An aspartate sits amid largely hydrophobic side chains on a helical face of the DinB-like domain-containing protein from an Actinomycetota bacterium. This face was the binding site modelled for a 118-residue nanobody.

Target sequence: MWHSGSMAVTPAVLFAEIVLSADRLIQAASISQPAPDQWPPHVVLGHIALNDERNWLVRIESMTSAHRQSQPEPFFDWFEPEAAEVEERFKDLTIDEAGAELLSTRTQIVLALRELSENDWQATAQHSIFGTLTVTDLVLRMLAHDEEHRAGLLLGGEITGTLET

Starting nanobody: EVQLVESGGGLVQPGGSLRLSCTASGMIDIILAMGWYRQAPGNQRELAATILLSGTTLYADSVKGRFTISRDKNTVYLQMNSLKPEDTAVYYCHLLDLVNGRLVEDYWGQGTQVTVSS

Modelled complex:
């Protein structure tokens, strides 16, 4: 069983993967050839960055804060940023600029995780679909979500822009 | 432990050129990203140019085609050509480093002033 004690020595691969996944997404976006009815690559990168800001960072803070204060673990329902908002916010950015936004939000996630105490890593939450999640489980789900988008970018841009967590 | 030494800023006329350099010293392991962000008075810090571990380069749209970022080991260079008054800012070197194979750390330089004025 995975414990926060083992997560106090979180493998460098996990922390590095948070940033390296962004690097791989940016590379995929740069060579992607989306179909006309699909999101352009910069909007895909923007969607992931906005999800970092409103989903992953928010959830990490919520569950660790509740745990630190001895409050009940939070409940997370299905979340997705609104497609129209993503499109509007990122429509005028280049792939490079959207990539920089993603790098920034991934850096914020890594820095937030770095500041967690051994006790904070024991925090849990309940997810409507995935059940009990630790902070580590959230990061692994974020990375899996990244790979779904990256695969879509590389396979001829077949991502619909509705892949959510 | 890690120190960033920036150089190359200054005052130039519009249309001029400058070359910034930033050298990271200390216990550098794996450089995940290194480059420059800039801040004009009254504005937030924004991307100018950065280069990732993969070699992927990112530029602000306002500088693309005029600025060229490159890296040699622990030193990153920003060649700034066809400078405009709106490029006037403090340029901060940024390093995202994987330290001792375990933790990601970010470092910021002290900043170097670039002023483009007649």
């Amino acid at each position: 069983m995975w414990h926060s004690g083992s997560m106090a020595v979180t493998p460098a691969v996990l922390f590095a993967e948070i940033v390296l996944s962004a690097d791989r997404l940016i590379q995929a976006a740069s060579i992607s050839q989306p179909a006309p009815d699909q999101w352009p690559p910069h909007v895909v990168l923007g969607h992931i960055a906005l999800n970092d800001e409103r989903n992953w960072l928010v959830r990490i803070e919520s569950m660790t804060s509740a745990h630190r204060q001895s409050q009940p673990e939070p409940f997370f329902d299905w979340f997705e940023p609104e497609a129209a908002e993503v499109e509007e916010r990122f429509k005028d950015l280049t792939i490079d600029e959207a990539g920089a936004e993603l790098l920034s939000t991934r850096t914020q996630i890594v820095l937030a995780l770095r500041e967690l105490s051994e006790n904070d890593w024991q925090a849990t939450a309940q997810h409507s679909i995935f059940g009990t999640l630790t902070v580590t489980d959230l990061v692994l789900r974020m990375l899996a979500h990244d790979e779904e988008h990256r695969a879509g970018l590389l396979l001829g841009g077949e991502i619909t822009g509705t892949l959510e967590t | 432990e890690v120190q960033l030494v920036e150089s190359g800023g200054g005052l130039v006329q519009p249309g001029g050129s400058l070359r910034l350099s930033c050298t990271a010293s200390g216990m550098i392991d794996i450089i995940l990203a290194m480059g420059w962000y800039r801040q004009a008075p009254g504005n937030q810090r924004e991307l100018a140019a950065t280069i990732l571990l993969s070699g992927t380069t990112l530029y602000a749209d306002s500088v693309k085609g005029r600025f060229t970022i490159s890296r040699d080991k622990n030193t990153v260079y920003l060649q700034m050509n066809s400078l405009k008054p709106e490029d006037t800012a403090v340029y901060y070197c940024h390093l995202l480093d994987l330290v001792n194979g375990r933790l990601v750390e970010d470092y910021w330089g002290q900043g170097t002033q670039v002023t483009v004025s007649s």

All structures and outcomes were computed, and none was measured in an assay. Residues are numbered sequentially along each chain, without an antibody numbering scheme.

In the starting model, the nanobody's CDR2 loop lay against target D23, I26, D96 and A100, with framework residues touching T94, D96, E97 and A100. CDR1 met V19 and L20, and CDR3 reached from A12 to R114. Each mutant was made from, and compared with, the best design so far, called the reference.

## L52→N and D106→Q

Nanobody L52, in CDR2, rested against target D23, and D106, in CDR3, against L111. The predicted outcome of the two mutations was a large loss of affinity. No reliable complex emerged, and neither mutation could be blamed individually. The starting design remained the reference.

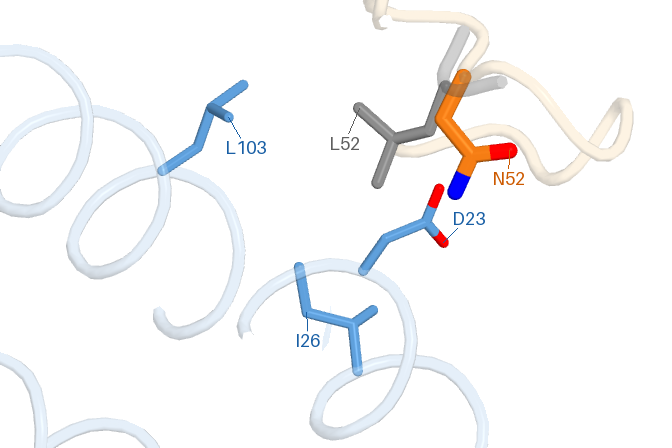
L52→N is overlaid on the reference pose near D23, I26 and L103, with the old side chain gray, the new one orange and target residues blue. Here and below, any dashes link polar atoms that lie close in one sampled model; the text counts only contacts that most of the models share.

## T56→P

CDR2 residue T56 only grazed target D23, I26 and Q27. Given T56→P, the model expected greatly diminished binding and could not place the nanobody with confidence. Proline restricts the backbone and lacks an amide hydrogen, so it may have distorted the loop despite threonine's marginal contacts.

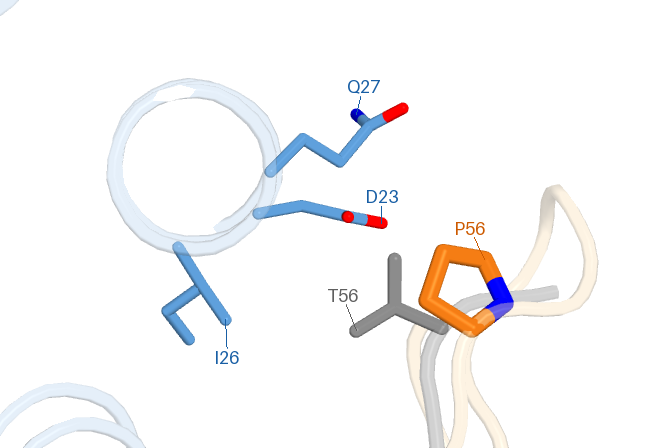
T56→P is overlaid on the reference pose near target D23, I26 and Q27.

## Y59→E

Y59, in CDR2, formed a backbone hydrogen bond with target D96. Applied to the reference, Y59→E strongly disfavored predicted binding, leaving no dependable pose. Glutamate could in principle keep that bond, but its charge may have been unwelcome near D96, or the tyrosine ring may have supported the nanobody's fold.

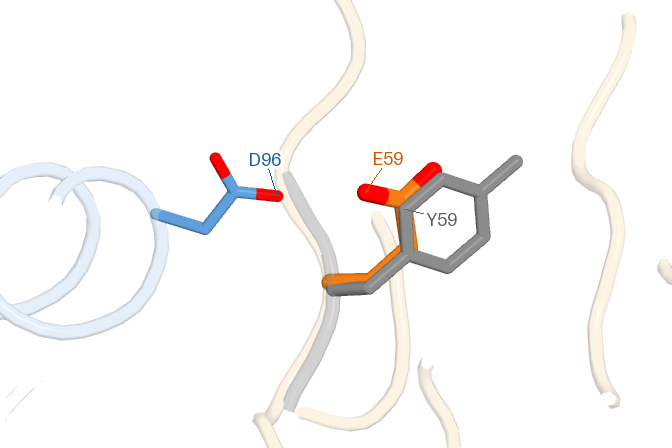
Y59→E is overlaid on the reference pose near target D96.

## L32→F and L103→N

CDR1 residue L32 lay against target V19 and L20, while the nanobody's L103, in CDR3, brushed F15. Put simply, the pair made the modelled nanobody hold less tightly. F32 added contacts with target D23 and L103, N103 skimmed F15 and R114, and nanobody L96 lost V19. The larger ring may have displaced its neighbor, although the two mutations were not separated.

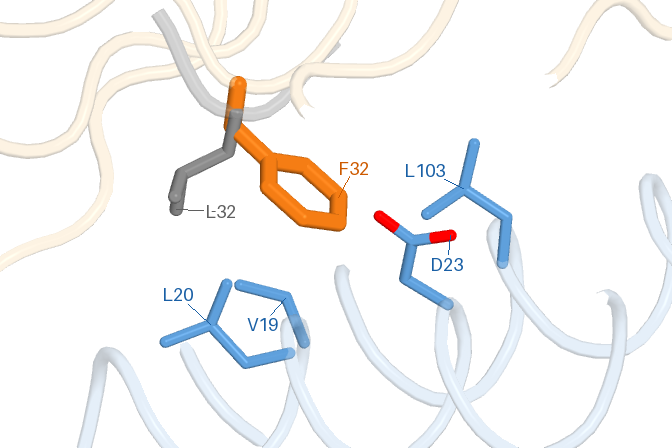
L32→F is shown with target V19, L20, D23 and L103.

## R102→E

R102, in CDR3, touched target A12. For the R102→E mutant, binding was expected to be stronger than the reference's, and it became the new reference. E102 still touched A12, while nanobody D106 lost its contact with L111. These contacts did not explain the gain.

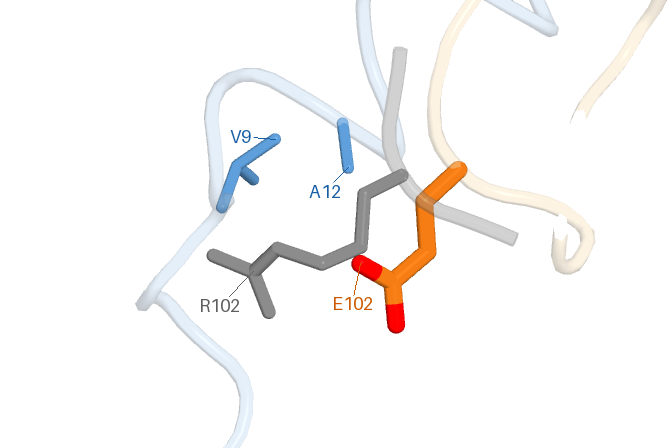
R102→E is shown with target V9 and A12.

## L96→I and D97→V

In CDR3, L96 packed against target V19, and D97 had no persistent partner. Together, the mutations were predicted to improve binding, and both were carried forward.

I96 now met target L103, as did nanobody L52, while V97 still made no lasting contact. Nanobody E105 packed against R114, and L98 lost A16. Hydrophobic repacking around target L103 may have helped, but so might removing the charge at position 97.

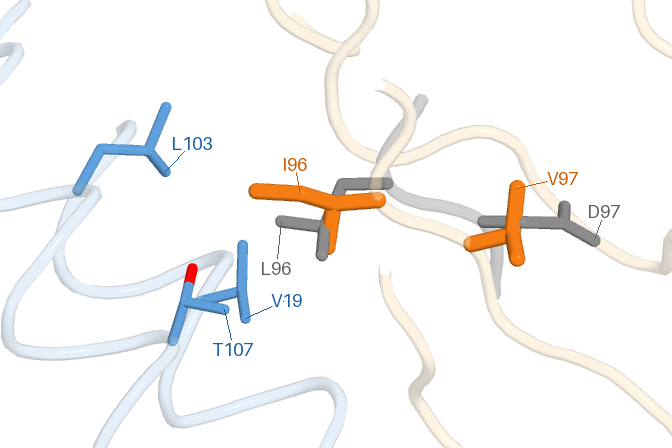
L96→I and D97→V are shown with target V19, L103 and T107.

## L52→R

Nanobody L52 now lay against both D23 and L103 of the target. The predicted result of L52→R was a steep fall in affinity, with no trustworthy pose. Although arginine can pair with aspartate, its long, charged side chain probably fitted poorly in a partly hydrophobic space.

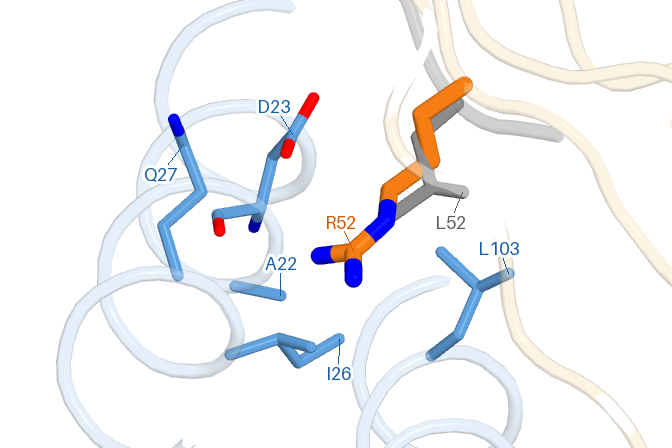
L52→R is overlaid on the reference pose near target A22, D23, I26, Q27 and L103.

## S54→V and L58→H

In CDR2, S54 hydrogen-bonded to target D23 through both backbone and side chain, and L58 nestled against I26, D96 and A100. Given both mutations, the model expected much poorer binding and settled on no credible complex. Valine removed a hydroxyl and histidine put a polar ring at a largely hydrophobic contact, so either could have been responsible.

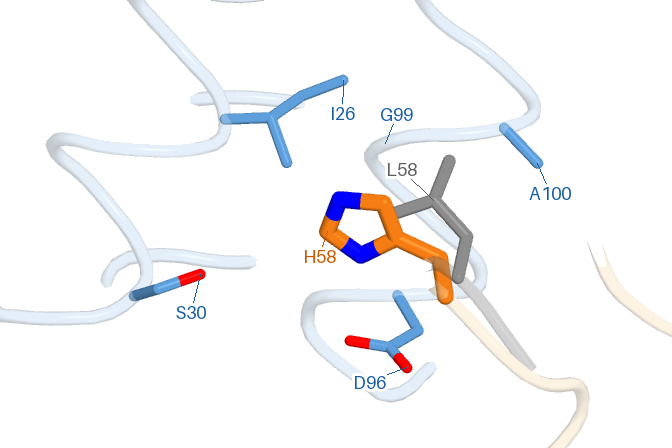
L58→H is overlaid on the reference pose near target I26, S30, D96, G99 and A100.

## L52→M and L58→E

These two CDR2 leucines covered target D23 and L103 (L52) and I26, D96 and A100 (L58). Applied to the reference, the pair heavily disfavored modelled binding, and the pose became uncertain. A carboxylate beside target D96 was a plausible cause, but methionine was never tested alone.

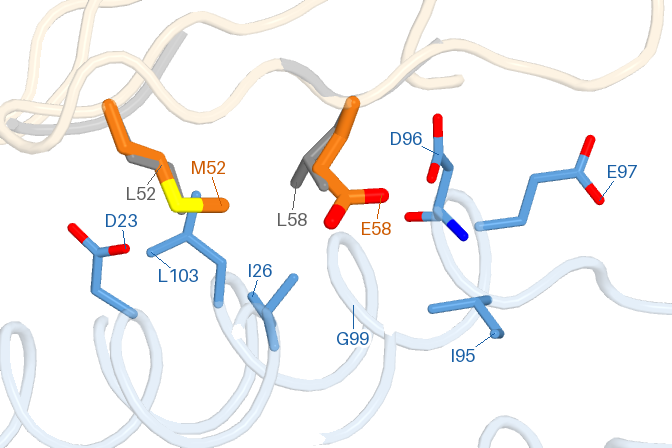
L52→M and L58→E are overlaid on the reference pose near target D23, I26, D96 and L103.

## L58→K

Nanobody L58, against target I26, D96 and A100, was next changed alone. In short, lysine was predicted to make the nanobody hold far less tightly, with no reliable pose. A possible salt bridge to D96 apparently did not compensate. Together with the histidine and glutamate mutants, this suggested a need for nonpolar packing here.

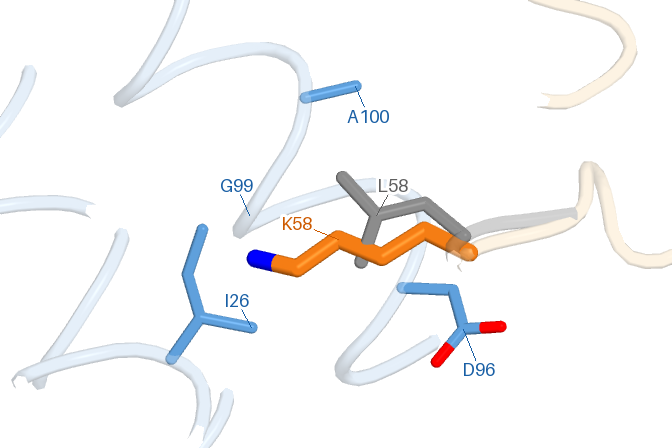
L58→K is overlaid on the reference pose near target I26, D96, G99 and A100.

## D106→E

In the current reference, CDR3 residue D106 rested on target T107. For D106→E, expected binding exceeded the reference's, and the mutation was retained. E106 kept the T107 contact, while nanobody E105 no longer packed against R114. The extra methylene may have let the acid sit more comfortably, though no new contact accounted for the gain.

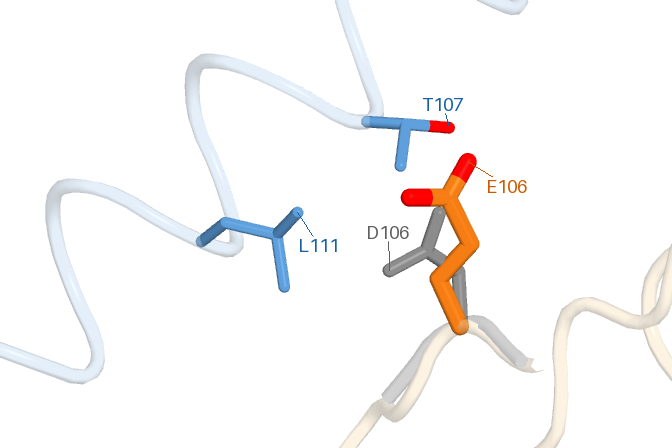
D106→E is shown with target T107 and L111.

## E106→T

The newly introduced E106 lay against target T107. Replacing it with threonine was predicted to weaken binding, so glutamate stayed. T106 still touched T107, suggesting that length or charge mattered more than the contact itself.

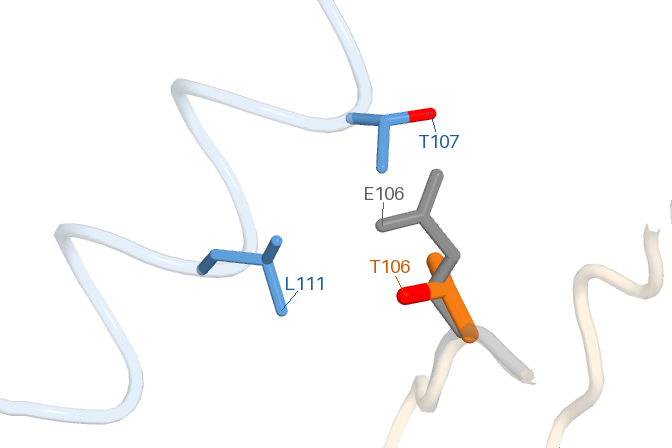
E106→T is shown with target T107 and L111.

## S54→T

Nanobody S54 held target D23 through its backbone and hydroxyl. The predicted outcome of S54→T was reduced affinity. Yet T54 preserved both bonds, packed against D23 and added a hydrogen bond to Q27, while nanobody E105 regained R114. The contacts did not explain the loss, although the added methyl may have crowded the loop.

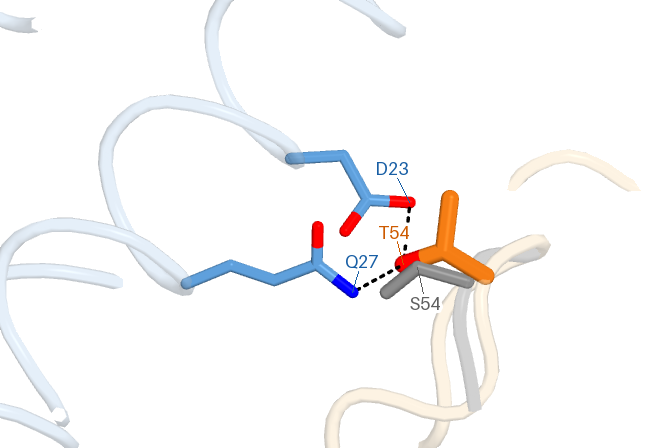
S54→T is shown with target D23 and Q27.

## S54→D and E102→I

Nanobody S54 was hydrogen-bonded to target D23, and E102 touched A12. Given these two mutations, the model expected sharply diminished binding and gave no convincing pose. Aspartate would set one negative charge against another at D23, a likely penalty, but isoleucine also removed the previously favorable glutamate.

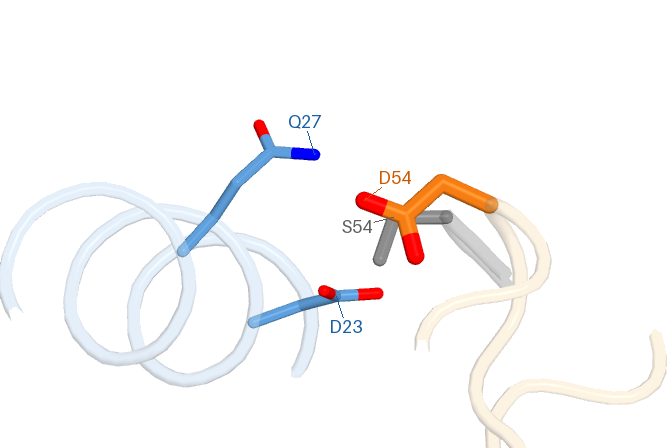
S54→D is overlaid on the reference pose near target D23 and Q27.

## L53→P

In the reference, CDR2 residue L53 made a backbone hydrogen bond to target D23. Introducing L53→P disfavored predicted binding. P53 lost that bond and leaned on L20, while nanobody A33 gained a contact with target L103. Proline has no amide hydrogen to donate, and the new packing apparently did not make up for it.

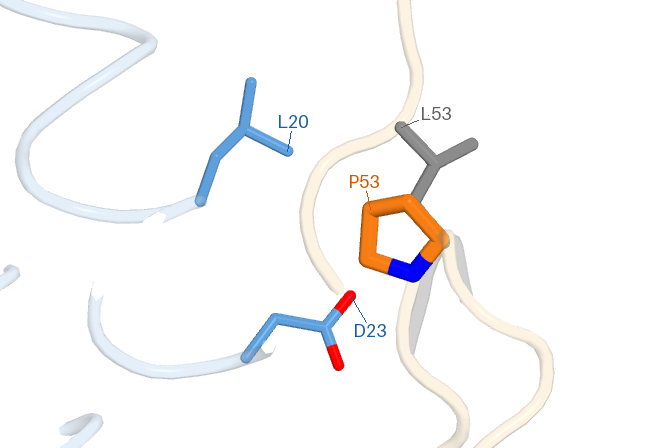
L53→P is shown with target L20 and D23.

## L52→F

At this stage, nanobody L52 packed against target D23. Put simply, phenylalanine loosened the predicted hold. F52 reached D23, I26 and L103, nanobody T56 gained a hydrogen bond to D23 and contact with I26, and L58 shifted from A100 to G99. However, the backbone bonds from nanobody L53 to D23 and D61 to E97 disappeared. The ring probably pushed CDR2 out of position.

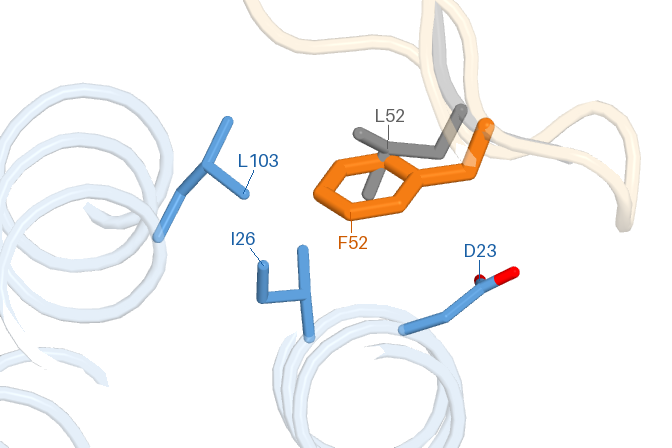
L52→F is shown with target D23, I26 and L103.

## The best design

The best design carried L96→I, D97→V, R102→E and D106→E, all in CDR3. Its interface was modelled with confidence, and its predicted binding was far better than the starting nanobody's.

Final nanobody: EVQLVESGGGLVQPGGSLRLSCTASGMIDIILAMGWYRQAPGNQRELAATILLSGTTLYADSVKGRFTISRDKNTVYLQMNSLKPEDTAVYYCHLIVLVNGELVEEYWGQGTQVTVSS

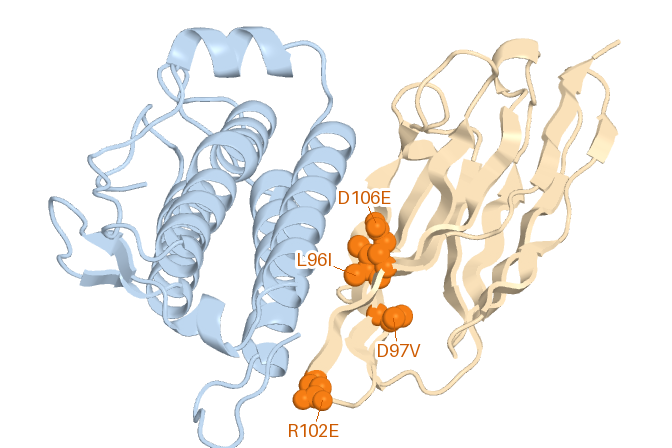
The final complex is shown with the target pale blue, the nanobody pale orange and side chains differing from the start as orange spheres.

## What the predictions favored

Around target D23, the predictions favored a small hydroxyl side chain at nanobody position 54, specifically serine, and free backbone amides at 53 and 54. Leucine was preferred at 52, and at 58 against target I26, D96 and A100. Tyrosine was preferred to glutamate at 59, whose backbone bonded to target D96.

The final interface also used nanobody L32 against V19 and L20, L47 against A100, D61 against T94 and E97, a K64 salt bridge to D96, and V104 against F15, V110 and R114. None of these nanobody positions was varied alone.

CDR3 offered the room for improvement. The predictions favored glutamate at 102 beside target A12, glutamate at 106 beside T107, and the hydrophobic pair I96 and V97, with I96 against target L103. They argued against proline at 53 or 56, a charge at 52, 58 or 59, and extra bulk at 52 or 54, even where it added contacts.